The starting design was a 91-residue minibinder that sat with its second and third helices against a bacterial colicin E3-like ribonuclease domain-containing protein.

Starting binder: MSKQDRALAALERLLAKNPSELPQMISRYRQLKAAKAAGRSKAQQVKDFFAGSIDDEESARDLRSLSDDDFRAVLERVLEARYGIKAKKSS

Target: MSPVGRTNDDWLGSQVKVNRKGNSRWRNAEGSRLYEWDSTHGHIEAYNKRGHHVGVLDSETGQLIGAAVKGRSIDV

Co-folded model of the target and the binder:
């Protein structure tokens, strides 16, 4: 199964890319939202400032398309 | 204070601290309006999306526990009263 890549002018293009080592990450201006790319499904995983999962967003529109998953988190 | 008033206040604090949340709140409100006939799960997803970013756990719990209609009304109050956005009623 091939990973799904990002497209030009997708929703993440409007977000601030975080300078880090490890998985690529994006944020809103205040850092209240963090995002990572899900190359398995071609979706955006959304997290709060503490790194807790809060939903899944559509890659093109940023619409909320999936539920928060309890216990899913990223390092912050 | 009612649960609704506490939820409203929590969303106002979220917006005051994080202005970029406003476009997302508008977008999620529009999603709720568009999905009104499609199903109940969208409203809970939007409640959880915002509640997860509210610092006060009691207020986050209050927000999550609102009925779908009460939640829509709270969002409408926040967006109309504070930011001048008016949801058009569908016929």
């Amino acid at each position: 199964m091939s990973p799904v890549g990002r497209t030009n002018d997708d929703w993440l293009g409007s977000q601030v890319k975080v300078n880090r080592k490890g998985n690529s990450r994006w944020r809103n201006a205040e850092g209240s939202r963090l995002y990572e790319w899900d190359s398995t499904h071609g979706h955006i995983e959304a997290y709060n400032k503490r790194g807790h999962h809060v939903g899944v967003l559509d890659s093109e529109t940023g619409q909320l398309i999936g539920a928060a998953v309890k216990g899913r988190s990223i390092d912050v | 204070m009612s649960k609704q008033d506490r939820a409203l206040a929590a969303l106002e604090r979220l917006l005051a601290k994080n202005p970029s949340e406003l476009p997302q709140m508008i977008s999620r409100y529009r999603q709720l309006k568009a999905a009104k006939a499609a199903g109940r799960s969208k409203a809970q997803q939007v409640k959880d999306f915002f509640a997860g970013s509210i610092d006060d756990e009691e207020s986050a719990r209050d927000l999550r526990s609102l009925s779908d209609d009460d939640f829509r009304a709270v969002l409408e109050r926040v967006l109309e009263a504070r930011y001048g956005i008016k949801a058009k009623k569908s016929s």

All structures and outcomes here were computed rather than measured, and real binding may differ.

At one end of the interface, binder Asn18, Pro19 and Ser20 met the target loop around Glu30, and binder Glu21 formed a salt bridge with target Arg33. In the middle, binder Arg28, Gln31, Gln45, Val46 and Phe49 surrounded target Leu64. At the edge, binder Asp55 paired with target Lys49 and Arg50.

The Phe49Leu/Asp55Leu mutant was predicted to engage the target far less strongly than the starting design did. Binder Phe49, in helix 3, had rested against target Arg33, Val54 and Leu64. Leucine offered less surface there and no charge to sustain the salt bridges at loop position 55. The mutant had no reliable pose, so either loss could have been responsible.

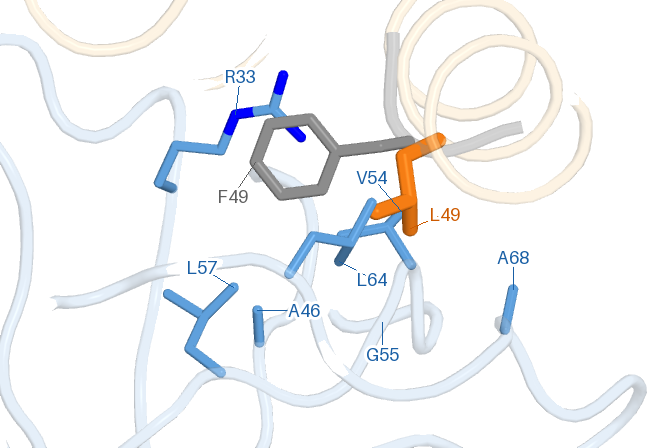
Phe49Leu overlaid on the earlier pose near target Arg33, Val54 and Leu64, with the old side chain gray, the new one orange and target residues blue. Each close-up shows one of several predicted models, with close polar atoms joined by dashes; a bond that most other predictions lack is treated as absent in the text.

Predicted affinity after Asn18Arg/Gln45Val/Gly52His was sharply reduced. Binder Asn18 had touched target Glu30 and Ser32, Gln45 had lain along target Leu64, Gly66 and Ala67, and the Gly52 backbone had hydrogen-bonded to target Asn48. Histidine might have crowded that close approach, and valine suits helices poorly, but the complex was too uncertain to check either idea.

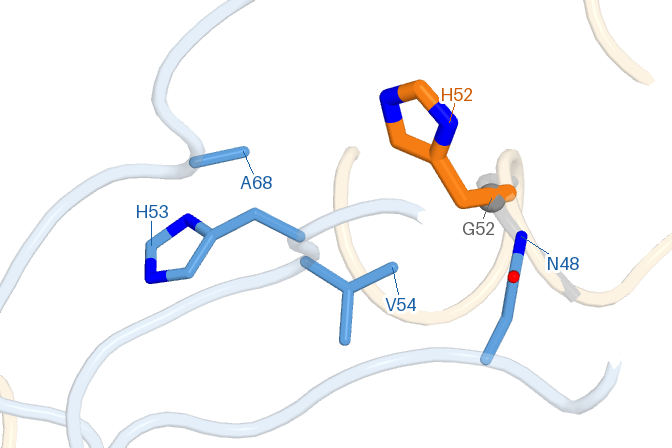
Gly52His overlaid on the earlier pose, beside target Asn48, His53 and Val54.

With Glu21Leu/Gln45Asn/Phe50His in place, modelled binding was far weaker than for the running best. Leucine could not replace the binder's salt bridge to target Arg33 or its hydrogen bond to target Ser32, and asparagine shortened the reach of position 45. Binder Phe50 had only grazed target Arg33. No dependable placement emerged, and the three effects remained entangled.

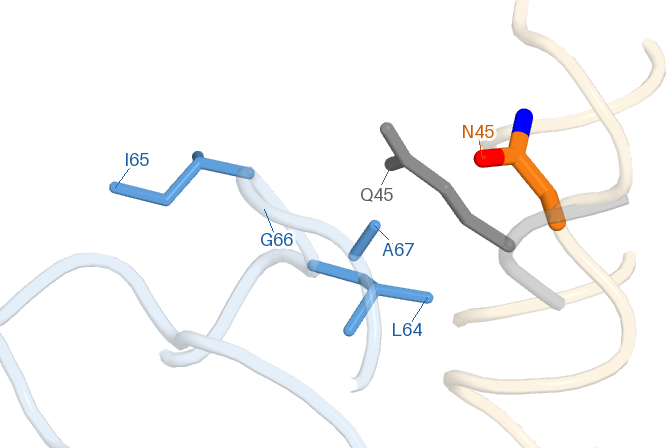
Gln45Asn overlaid on the earlier pose, along target Leu64 to Ala67.

The model suggested that Asn18Ile/Arg28Glu/Phe50His left affinity much lower than before. Binder Arg28, in helix 2, had leaned on target Leu64 and hydrogen-bonded to the backbone of target Gly62. Glutamate could not donate that bond, while isoleucine put a nonpolar group beside the target's polar Glu30 loop. Without a settled pose, these were only possible causes.

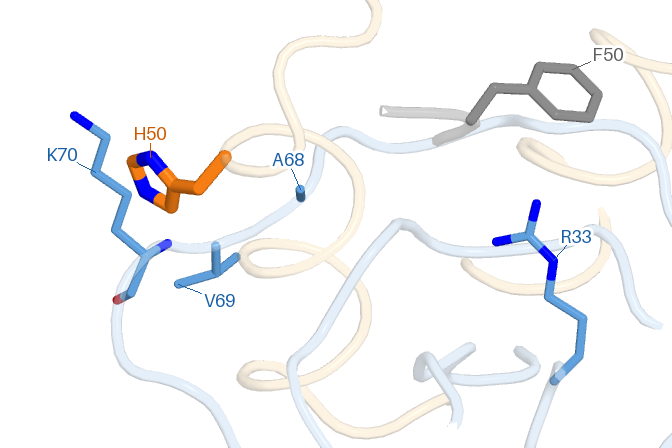
Phe50His overlaid on the earlier pose, near target Arg33, Ala68 and Lys70.

The Ser20His/Ser53Gln mutant was expected to engage the target far less strongly than the running best did. Binder Ser20 had hydrogen-bonded to target Asn28 and Glu30, and binder Ser53 to target Arg33. Larger side chains may not have fitted where those short hydroxyls did, although their new contacts could not be established.

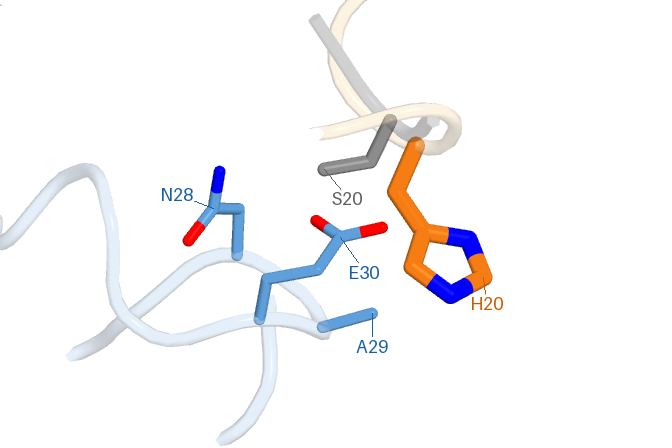
Ser20His overlaid on the earlier pose, beside target Asn28, Ala29 and Glu30.

Computed affinity after Asn18Leu/Asp48Pro fell steeply. Leucine removed the binder's amide next to target Glu30 and Ser32. Binder Asp48 had scarcely reached target Ala68, but proline there could have distorted helix 3 just before Phe49. The model could not place this mutant with any certainty.

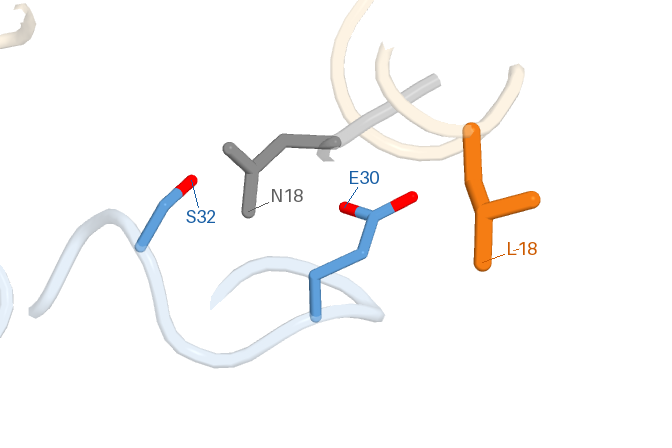
Asn18Leu overlaid on the earlier pose, next to target Glu30 and Ser32.

With Lys17Ile/Phe49Leu/Asp55Thr in place, predicted binding was far weaker than for the running best. Binder Lys17 had only brushed target Glu30. Like the first mutant, this one lacked both the ring at 49 and the acid at 55 and found no trustworthy pose, which cast suspicion on those positions without separating them.

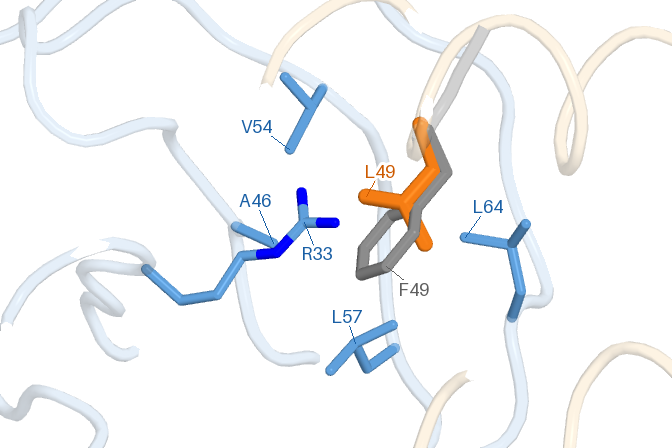
Phe49Leu overlaid on the earlier pose, among target Ala46, Val54, Leu57 and Leu64.

The model suggested that Glu21Asp/Arg28Phe/Val46Met left affinity about where it was. Binder Asp21 kept the salt bridge to target Arg33, and Met46 still touched target Leu64. Binder Phe28 gave up the bond to target Gly62 but lay against target Leu57 and Leu64. Hydrogen bonds to target Asn28 and Tyr35 also disappeared, so added nonpolar contact may have balanced polar losses. The starting design remained the running best.

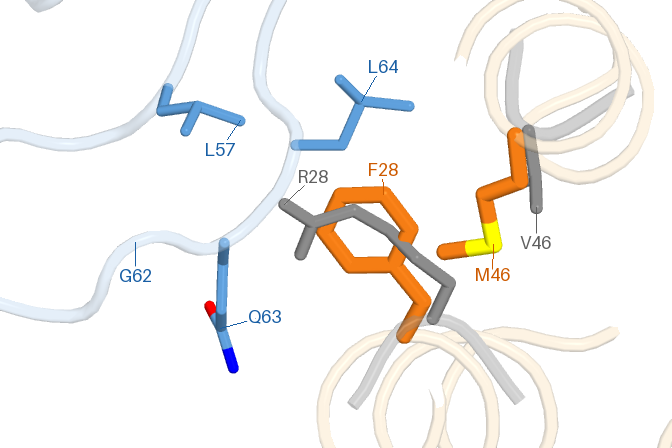
Arg28Phe and Val46Met with target Leu57, Gly62 and Leu64.

The Gln24Met/Phe49Trp/Glu57Asp mutant was predicted to engage the target far more strongly than the running best did. Binder Trp49 kept the phenylalanine's contacts, including the backbone hydrogen bond to target Arg33, and extended to target Ala46, Gly55 and Leu57. The larger ring plausibly covered this mostly nonpolar patch of strands more fully. Binder Met24 traded a hydrogen bond to target Tyr35 for packing against target Trp11, while binder Asp57 just reached target Arg50. No substitution was isolated, and all three were carried forward.

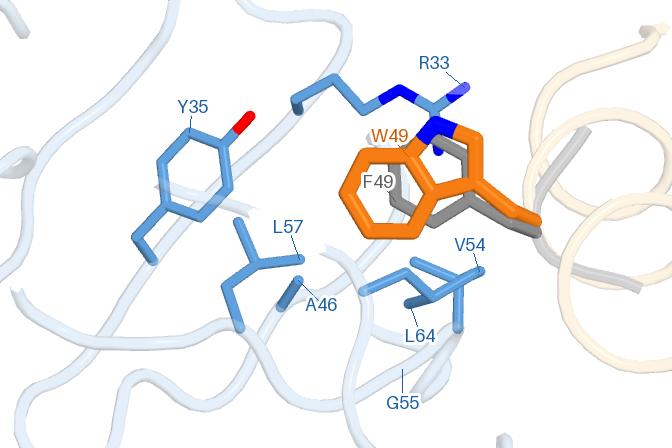
Phe49Trp among target Arg33, Ala46, Val54, Gly55, Leu57 and Leu64.

Modelled affinity after Glu21Ala/Gln45Ala was greatly reduced. The alanines removed the binder's charge opposite target Arg33 and most of the side chain lying along target Leu64, Gly66 and Ala67. Either or both could have mattered, and no convincing bound arrangement remained.

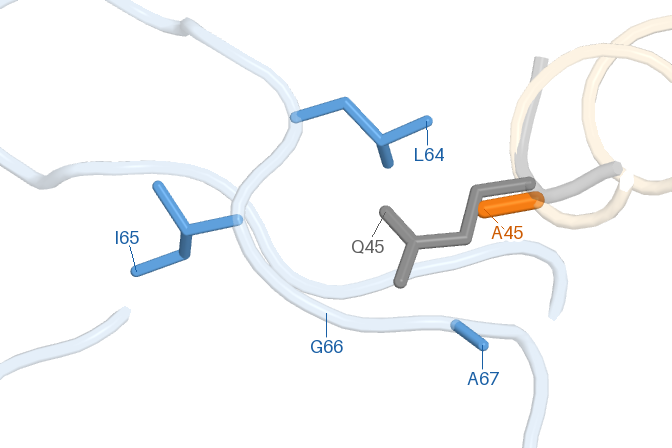
Gln45Ala beside target Leu64 to Ala67.

With Gln31Ala/Gln45Arg in place, computed binding was weaker than for the running best. Binder Arg45 preserved the glutamine's packing and added a hydrogen bond to the backbone of target Ile65. However, binder Ala31 hardly reached target Gln63, and the target Leu64 backbone lost its bonds from binder positions 31 and 42. Those losses apparently outweighed the gain.

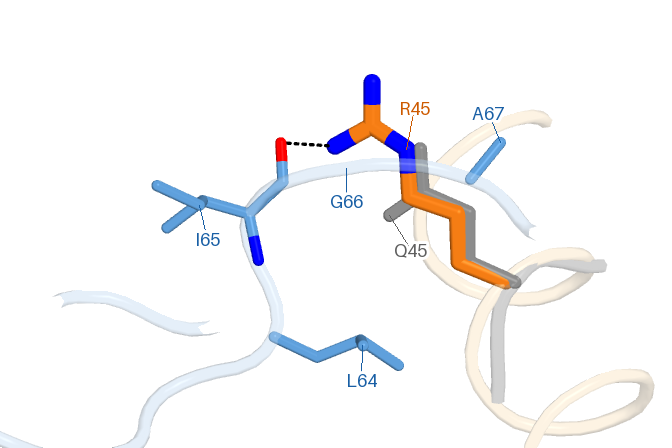
Gln45Arg with target Leu64, Ile65, Gly66 and Ala67.

The model suggested that Asn18Tyr/Arg28Ala/Gln31Glu left affinity essentially unchanged. Binder Tyr18 lay against target Glu30 and Ser32 and hydrogen-bonded to target Lys49, whereas the asparagine had bonded to Ser32. Binder Ala28 and Glu31 lost steady contact with the target's Gly62 to Leu64 stretch. A gain at one site may have offset losses at the other, and the mutant was not kept.

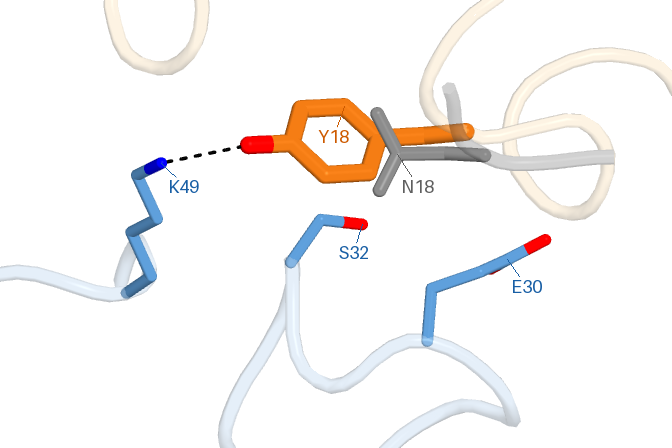
Asn18Tyr with target Glu30, Ser32 and Lys49.

The Ile54Tyr/Asp55Tyr mutant was expected to engage the target about as strongly as the running best did. Binder Tyr55 exchanged the salt bridge to target Lys49 for a hydrogen bond to target Asn48 and packing along Asn48 to Arg50, seemingly an even trade. Binder position 54 lost its faint contact with target Arg50. Neither substitution was retained.

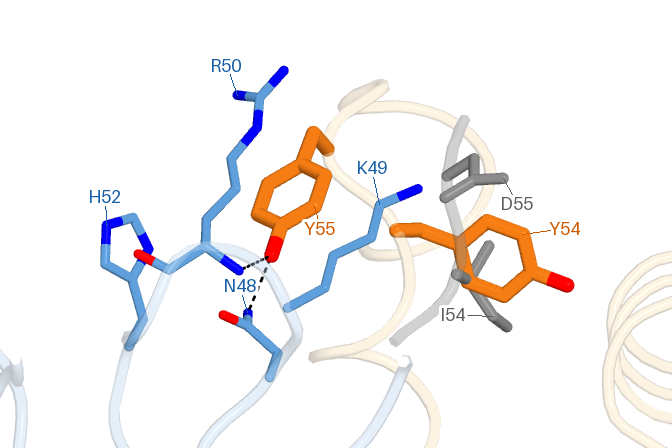
Asp55Tyr and Ile54Tyr near target Asn48, Lys49 and Arg50, with the old binder overlaid on the new pose.

Predicted affinity after Asn18Tyr/Ser53Gly improved. Binder Tyr18 again covered target Glu30 and Ser32 and bonded to target Lys49, and binder Glu21 regained its hydrogen bond to target Ser32. Glycine gave up the serine's bond to target Arg33, and binder Lys17 now sat near the like-charged target Lys49. The tyrosine's reach, this time with binder Arg28 and Gln31 intact, was a plausible explanation, though glycine might also have contributed. This mutant became the running best.

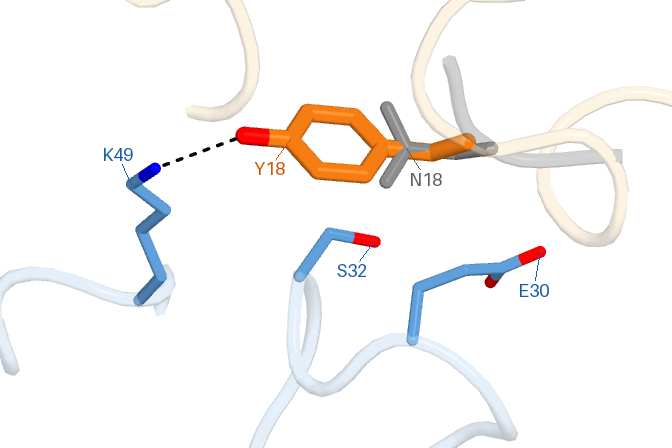
Asn18Tyr beside target Glu30, Ser32 and Lys49.

With Tyr18Lys/Gln31Leu/Gln45Tyr in place, modelled binding was far weaker than for the running best. Lysine put a positive charge where tyrosine had bonded to target Lys49, leucine's side chain could not bond to the target Leu64 backbone, and a ring at binder position 45 might have crowded that loop. The pose was too doubtful to confirm any of this.

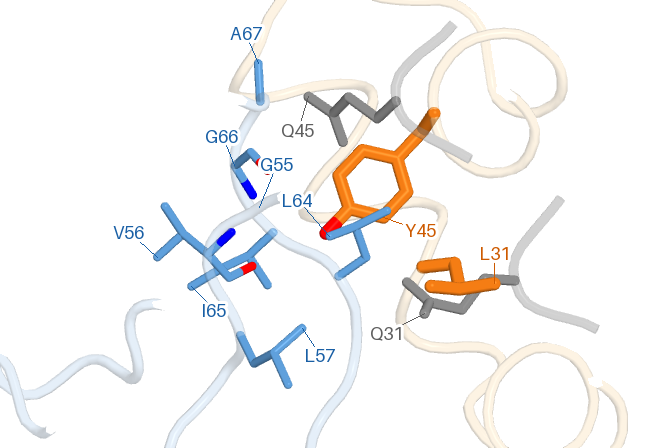
Gln45Tyr and Gln31Leu overlaid on the earlier pose, near target Leu57 and Leu64 to Ala67.

The model suggested that Gln31Arg/Phe50Leu/Asp55Gln left affinity much lower than before. Binder Arg31 still touched target Gln63 but no longer held target Leu64. Binder Gln55 swapped the salt bridge to target Lys49 for a hydrogen bond to target Asn48, and binder Tyr18 and Glu21 lost hydrogen bonds. A new salt bridge from binder Asp56 to target Arg50 seemed insufficient compensation. Binder position 50 stayed marginal.

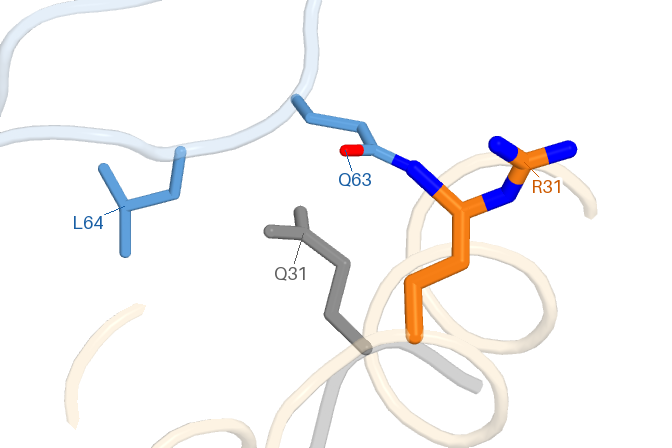
Gln31Arg with target Gln63 and Leu64.

The Tyr18Ser/Ile54Met mutant was predicted to engage the target less strongly than the running best did. Binder Ser18 touched target Glu30 and bonded to target Ser32 but fell short of target Lys49, and binder Glu21 lost its own bond to that serine. Binder Met54, like the isoleucine, only skimmed target Arg50, making the missing tyrosine the likelier cause.

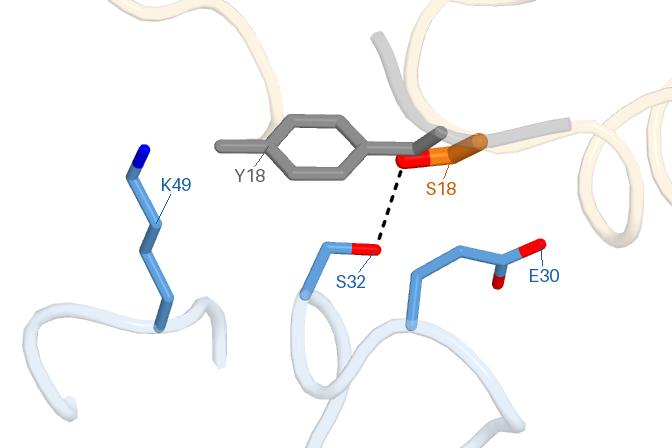
Tyr18Ser with target Glu30, Ser32 and Lys49.

Computed affinity after Lys17Glu/Phe50Leu was about unchanged. Glutamate removed the binder's positive charge near target Lys49 but formed no salt bridge, merely grazing target Glu30. Binder Leu50, like the phenylalanine, hardly met target Arg33. The contacts did not explain why relieving the like charges brought no benefit, and the running best stood.

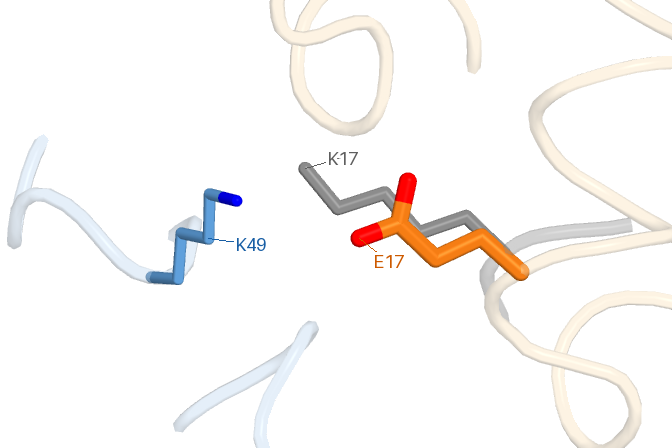
Lys17Glu with target Lys49.

The best design overall carried Asn18Tyr/Gln24Met/Phe49Trp/Ser53Gly/Glu57Asp. Its interface was modelled with confidence, and it was predicted to bind far better than the starting design.

Final binder: MSKQDRALAALERLLAKYPSELPMMISRYRQLKAAKAAGRSKAQQVKDWFAGGIDDDESARDLRSLSDDDFRAVLERVLEARYGIKAKKSS

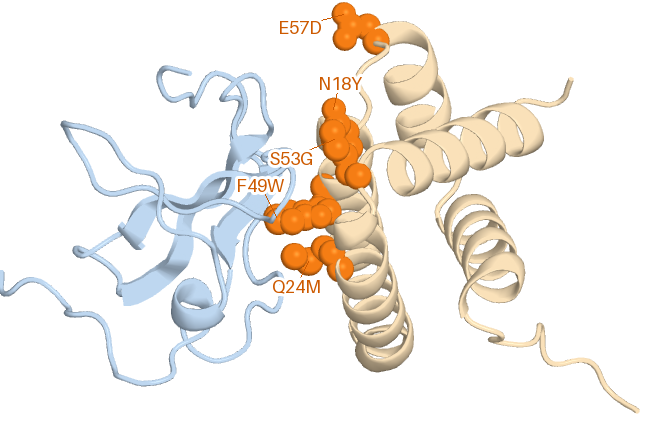
The whole final complex, with the target pale blue, the binder pale orange and side chains that differ from the start as orange spheres.

The predictions favored a large aromatic at binder position 49, spanning the target's Ala46, Val54, Leu57 and Leu64, along with methionine at 24 against target Trp11 and tyrosine at 18 reaching target Lys49. They also favored keeping an acid at binder position 21 opposite target Arg33, a small hydroxyl at 20 beside target Glu30, and glutamines at 31 and 45 to hold the target's Leu64 loop. Because substitutions always came in groups, each preference was an inference. There was some freedom in the binder: position 28 accepted phenylalanine, 55 accepted tyrosine in place of its acid, and peripheral positions 17, 50 and 54 tolerated certain changes. The combinations to avoid were those that shrank the ring at 49, removed the charge at 21, shortened 45, released the target Leu64 backbone without compensation, or put proline into helix 3.